Student: The target is a YbhB/YbcL family Raf kinase inhibitor-like protein from Caulobacterales.

Target: MSSPAHSGETITIFKVEPRDESGLVVMSPSQAPDGRLADRHSAYHENLSPPITWTEVEGAECYALIVEDPDAPMEKPFVHWMIWNIPAEAGGLPEGVPQAQYIDPPHPIIQGRNDADDYGWFGPRPPAGHGVHRYYFQVFALDQRLEVGPDTPLHELLNILKGHTIAQGEMMATYEAPRRQ

Starting minibinder: MKKSFFFFNFSFSPEDEEEYLEQFLFFIEELIILILESSDPKEPLKLIKFLFRNIKNFLEFVKEKK

Backbone model:
Amino acid sequence: MSSPAHSGETITIFKVEPRDESGLVVMSPSQAPDGRLADRHSAYHENLSPPITWTEVEGAECYALIVEDPDAPMEKPFVHWMIWNIPAEAGGLPEGVPQAQYIDPPHPIIQGRNDADDYGWFGPRPPAGHGVHRYYFQVFALDQRLEVGPDTPLHELLNILKGHTIAQGEMMATYEAPRRQ
Amino acid sequence: MKKSFFFFNFSFSPEDEEEYLEQFLFFIEELIILILESSDPKEPLKLIKFLFRNIKNFLEFVKEKK
């Protein structure tokens, strides 16, 4: 009778239809061999955004990255990071991106509100005893900069991504709370 | 000013340096495997460019922390 806990809504990358099926490779130099995020990226610890790097997409003007946890105990995936207008020449993001709405004027990288109601990265903080959570780093190569501000909600950003995504790719990393003491 | 792939990090400790190096060496190993297993004739060149970009970024990070 009872259903297991589930997300009633899938993560963003499965809702976007990219123009090019070749994709892009997404990786993190700080991911452990077993796929785990380092503790320093967790909100239990230093809460530093992880370094993320990706392969070049021909014709991309900029990139967006959305990080979602579909294993969170809620109706929708938990949004850990929304960041867009990353210049194509950057090739990724460094560790420890500041939690700010705008980075690097005059053509800023823009960060949206995460589901902890801050701007930028909110690291893994799965409840103790809930097991391993999956964190999907979803990168979208875009044909133009997005003309929307940091308070744009995910559903509106999704509609814009659908019209401008050349190619996309993802990386999955895991994290689990330390055992209770 | 100087910018590296890891520029926005906190101060770099000796214990952190070893952890970063171990993670980076695994990352390089994984990327080399992707290059060797690629079936698309154009993909190895893109992945090799990606490999060298990430090596350069990491070396700049380590250099700037010393």
């Amino acid at each position: 009778m009872s259903s297991p806990a589930h997300s009633g809504e899938t993560i963003t990358i499965f809702k976007v239809e990219p123009r090019d099926e070749s994709g892009l490779v997404v990786m993190s130099p700080s991911q452990a061999p077993d796929g785990r995020l380092a503790d320093r990226h967790s909100a239990y610890h230093e809460n530093l955004s992880p370094p993320i790097t990706w392969t070049e997409v021909e014709g991309a003007e900029c990139y967006a990255l959305i990080v979602e946890d579909p294993d969170a105990p809620m109706e929708k995936p938990f949004v850990h990071w929304m960041i867009w207008n990353i210049p194509a020449e950057a090739g990724g993001l460094p560790e420890g991106v500041p939690q700010a709405q705008y980075i690097d004027p005059p053509h800023p990288i823009i960060q949206g509100r995460n589901d902890a109601d801050d701007y930028g990265w909110f690291g893994p903080r799965p409840p103790a005893g809930h097991g391993v959570h999956r964190y999907y780093f979803q990168v979208f190569a875009l044909d133009q900069r997005l003309e929307v501000g940091p308070d744009t909600p995910l559903h509106e950003l999704l509609n814009i991504l659908k019209g401008h995504t050349i190619a996309q790719g993802e990386m999955m990393a895991t994290y689990e709370a330390p055992r209770r003491q | 000013m100087k910018k590296s792939f890891f520029f926005f990090n906190f101060s770099f400790s000796p214990e952190d340096e070893e952890e970063y190096l171990e993670q980076f060496l695994f990352f390089i190993e994984e990327l080399i495997i992707l290059i060797l297993e690629s079936s698309d004739p154009k993909e190895p060149l893109k992945l090799i460019k990606f490999l060298f970009r990430n090596i350069k970024n990491f070396l700049e990070f380590v250099k700037e922390k010393k």

All structures and binding effects here are computed estimates, untested by experiment.

Is the binder's L47->F variant predicted to bind better?

Tutor: No, it is predicted worse. In the second helix, L47 grazes target V25 and T55. The larger ring rests against both, but binder loop residues F5 and F6 lose target G92 and P29, respectively, which may outweigh that gain. L47 stays.

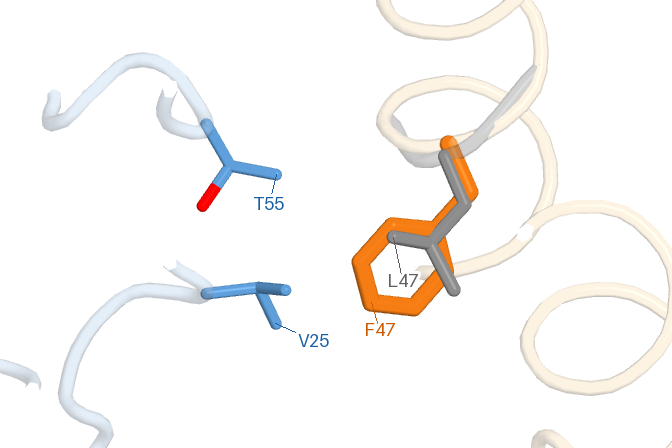
L47->F beside target V25 and T55, with the old side chain gray, the new orange and target residues blue. Only one of the repeated predictions is pictured each time, with dashes for its possible hydrogen bonds; a bond that most other predictions lack is treated as absent in the text.

Student: Which should bind more tightly, F10->K or the parent?

Tutor: Neither; their predictions look equivalent. Loop residue F10 lies against target L48, while lysine finds no lasting partner. That hydrophobic contact seems dispensable, but the parent is kept.

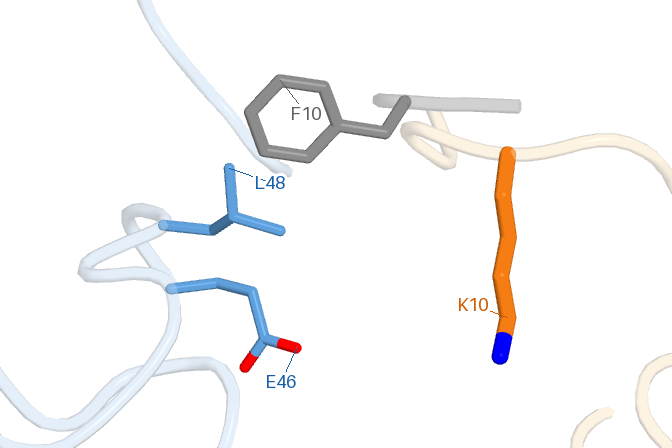
F10->K with target E46 and L48.

Student: Is E30->R/N54->Q an upgrade or a downgrade?

Tutor: A predicted upgrade. In the first helix, E30 only brushes target M27; arginine lies along it and hydrogen-bonds to the target's S28 backbone. In the second helix, Q54 keeps N54's hydrogen bond to target T53. The binder shifts, bringing its F7 onto target P29, P51 and T53, while its E19 loses a salt bridge to target R40. Neither edit can take sole credit, and both enter the parent.

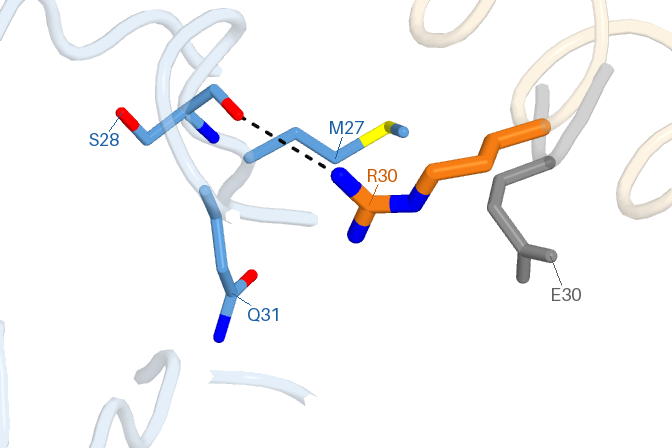
E30->R with target M27, S28 and Q31.

Student: If the parent acquires K46->A, which way would binding move?

Tutor: Downward, by prediction. K46 reaches from the second helix to hydrogen-bond with the backbone of target G23. Alanine has neither the reach nor the donor group, which probably explains the drop. Lysine stays.

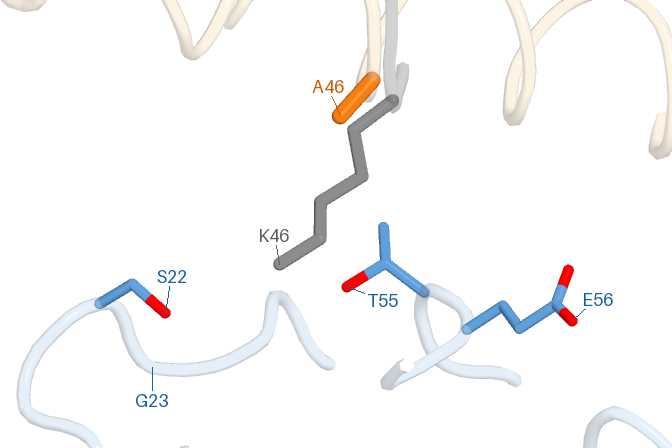
K46->A with target S22, G23, T55 and E56.

Student: Is S4->N/F6->Y/F7->S predicted to bind better?

Tutor: Yes, predicted better, with a shifted pose. In the binder's N-terminal loop, N4 skims target P87 and D104, where serine had no stable contact. Y6 meets target P94, P98 and I103, whereas F6 only grazed P94. S7 touches target A90, giving up F7's hydrophobic contacts and backbone bond to target E95.

Binder F8 now nestles among target P29, P51, I52, T53, G92 and L93, with a backbone hydrogen bond to A90. This reseating may explain the gain, though the edits cannot be separated. All three carry forward.

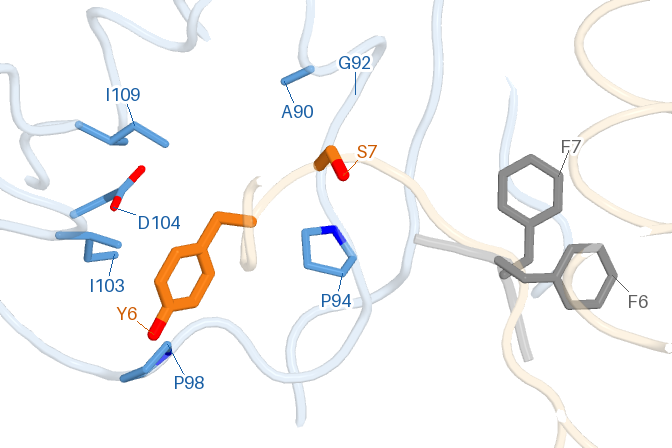
F7->S and F6->Y, with the old binder overlaid on the new pose, near target A90, P94, P98 and I103.

Student: Between F8->I/L31->I and the parent, which should bind more tightly?

Tutor: The parent, in the predictions. I8 keeps part of the ring's site but loses target P51, I52 and the A90 bond, suggesting that it fills the space less well. In the first helix, I31 touches target M27 as leucine does. Either edit could contribute, and neither is kept.

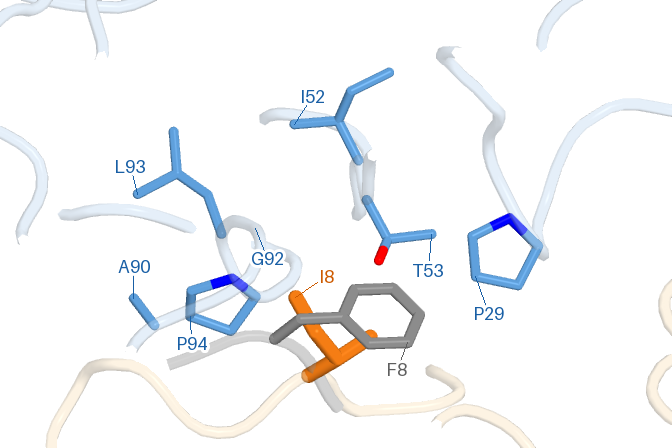
F8->I with target P29, I52, T53, A90 and L93.

Student: Is F8->V alone an upgrade or a downgrade?

Tutor: A predicted downgrade. Valine holds none of the ring's contacts, and neighboring binder S7 loses target A90. A small, branched side chain seems unable to anchor this loop, so F8 remains.

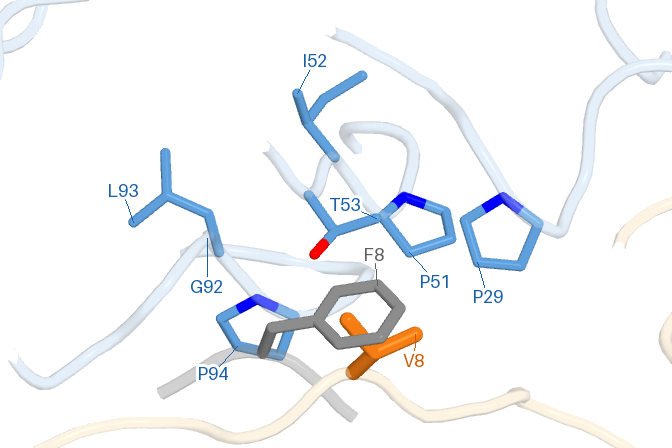
F8->V with target P29, P51, I52, T53 and L93.

Student: Where would R30->L take binding?

Tutor: Far downward, the models suggest. In this parent R30 only skims target M27, and leucine makes fuller contact. Yet the pose shifts, and binder Y6 leaves target P94, P98 and I103. Arginine may help position the binder, although its local contacts don't explain so large a loss. It stays.

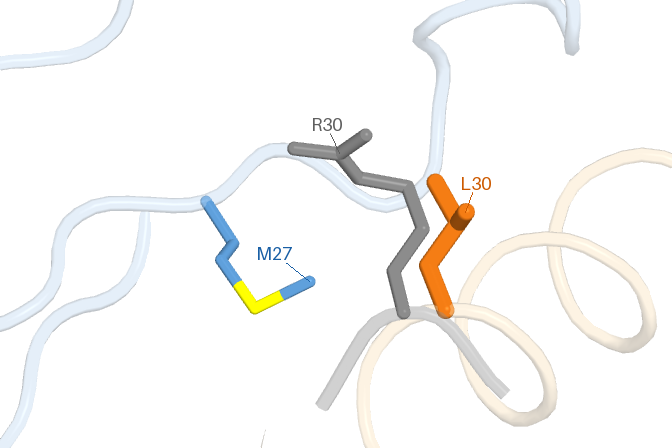
R30->L beside target M27.

Student: Is F8->V/L31->I predicted to improve on the parent?

Tutor: No, predicted worse. Valine again abandons the ring's site, I31 still meets target M27, and binder Y6 loses target P94, P98 and I103. This is consistent with the loop needing a large anchor. The parent stands.

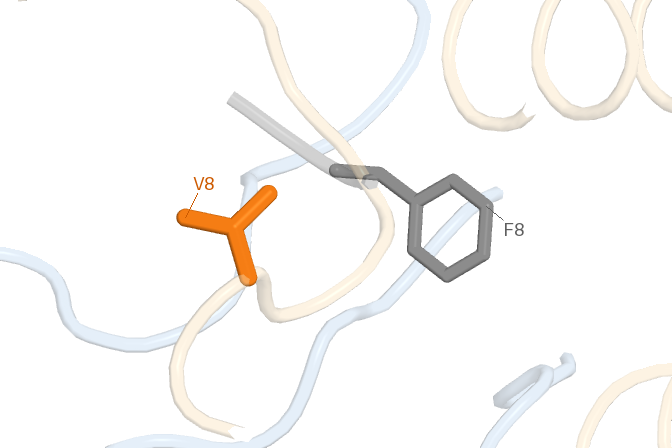
F8->V, with the old binder overlaid on the new pose and no target residue near enough to draw.

Student: Which should bind more tightly, E22->K or the parent?

Tutor: The E22->K variant is predicted to. Neither residue at this first-helix position holds a target contact, but binder R30 gains a hydrogen bond to target Q31. Reversing the charge might suit the rather acidic target, though the contacts don't establish a cause. K22 joins the parent.

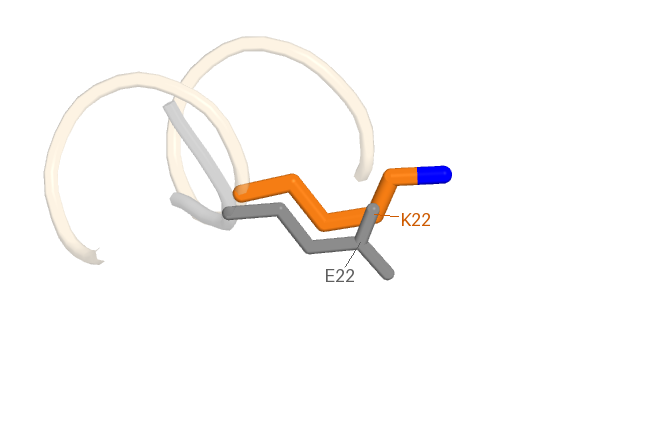
E22->K, with no target residue near enough to draw.

Student: Is L31->I by itself an upgrade or a downgrade?

Tutor: A predicted downgrade. Both side chains touch target M27, but the pose moves: binder F8 loses target P51 and I52, and binder S7 loses A90. Isoleucine branches closer to the backbone and may seat the helix differently. Leucine stays.

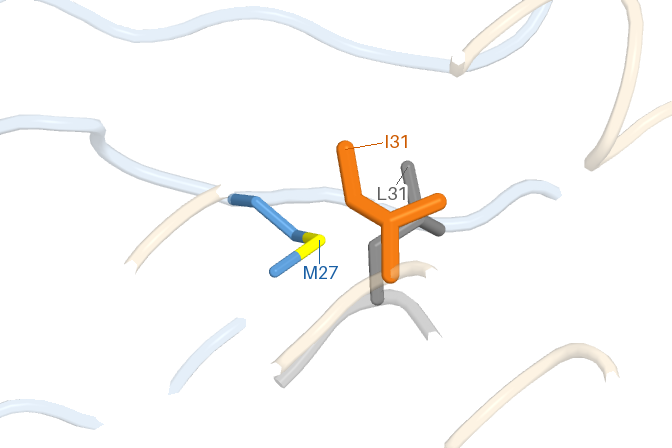
L31->I beside target M27.

Student: Which way would binding go with E43->M/F52->I?

Tutor: Probably nowhere; the prediction is about flat. Both sit in the second helix. M43 brushes target G23 and V25, where glutamate had no lasting contact, and position 52 engages the target with neither side chain. Such marginal contact seems to add little, and the parent is retained.

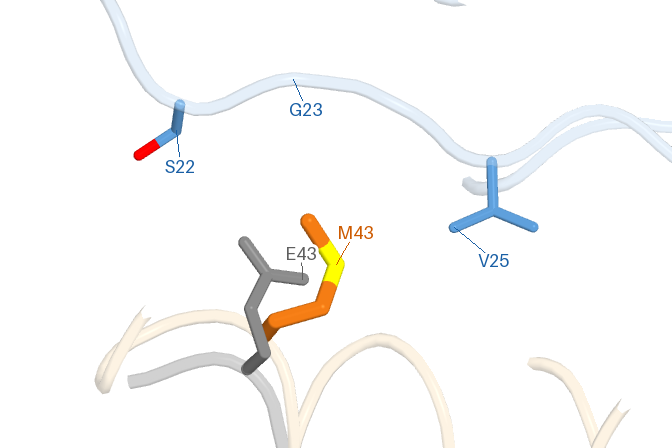
E43->M with target S22, G23 and V25.

Student: Is F50->N/Q54->T predicted to be the better binder?

Tutor: No, predicted far worse. In the parent's second helix, F50 covers target T53, W54 and T55, while Q54 grazes T53. The variant cannot be placed reliably, so its contacts are unknown. Trading a broad ring for a small polar group is a plausible cause, but Q54->T may contribute. Both are dropped.

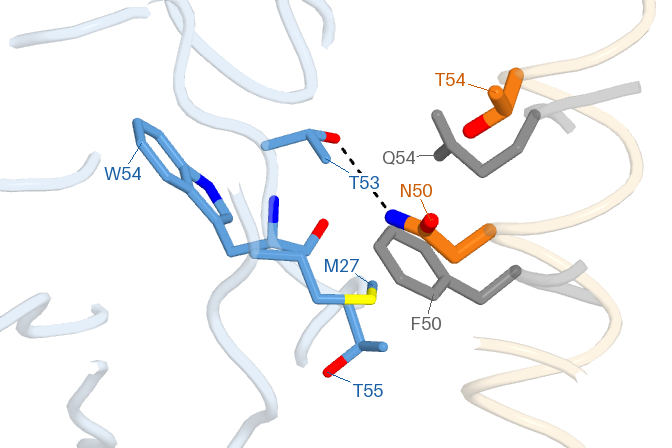
F50->N and Q54->T with target M27, T53, W54 and T55.

Student: Which should hold the target more tightly, L31->I/L34->K or the parent?

Tutor: The parent is predicted to. In the first helix, K34 keeps leucine's contact with target M27 and adds V25, while I31 still touches M27. However, binder F8 loses target P51 and I52, as with L31->I alone, so lysine need not be to blame. Both leucines stay.

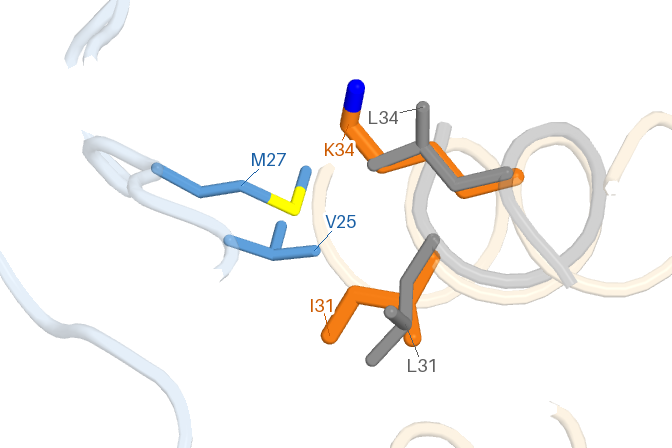
L34->K and L31->I with target V25 and M27.

Student: Is Q23->I/E43->M an upgrade or a downgrade?

Tutor: A predicted downgrade, so neither is adopted. The original residues have no stable target contacts here. I23, in the first helix, skims target P29, and M43 skims V25. Meanwhile binder S11 loses its hydrogen bond to target E95, which may cost more than those light touches provide.

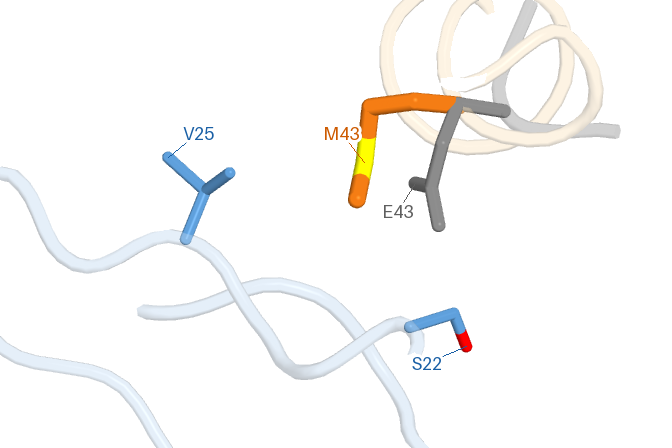
E43->M with target S22 and V25.

Student: Which design is best overall, and what does this target want?

Tutor: The best carries S4->N/F6->Y/F7->S/E22->K/E30->R/N54->Q. It is predicted to bind far better than the start, with a confidently modeled interface.

Final sequence: MKKNFYSFNFSFSPEDEEEYLKQFLFFIERLIILILESSDPKEPLKLIKFLFRQIKNFLEFVKEKK

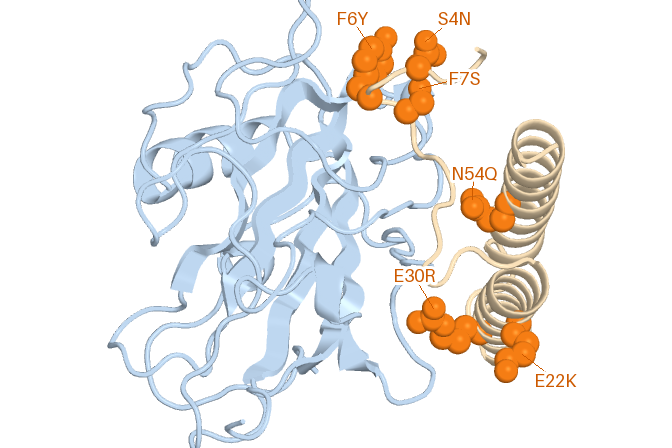
The final complex, with the target pale blue, the binder pale orange and side chains differing from the start as orange spheres.

Tutor: The predictions favor an aromatic anchor at binder position 8, among target P29, P51, I52, T53 and L93. In the first helix, F26 covers target A32 and P33, and F27 covers M27 through P29, though neither is varied here. Beside target M27, leucine is favored at binder 31, and arginine at 30, where it can hydrogen-bond to target S28 and Q31.

In the second helix, the models favor keeping F50 over target T53 through T55, leucine at 47 by target V25, and a long donor such as K46 for the target's G23 backbone. Away from direct contact, lysine is preferred to glutamate at binder 22.

They disfavor shrinking F8 or K46, replacing F50 and Q54 together with smaller polar residues, isoleucine at 31, and adding hydrophobic contact at 30 or 47 at the expense of the binder loop's hold on the target.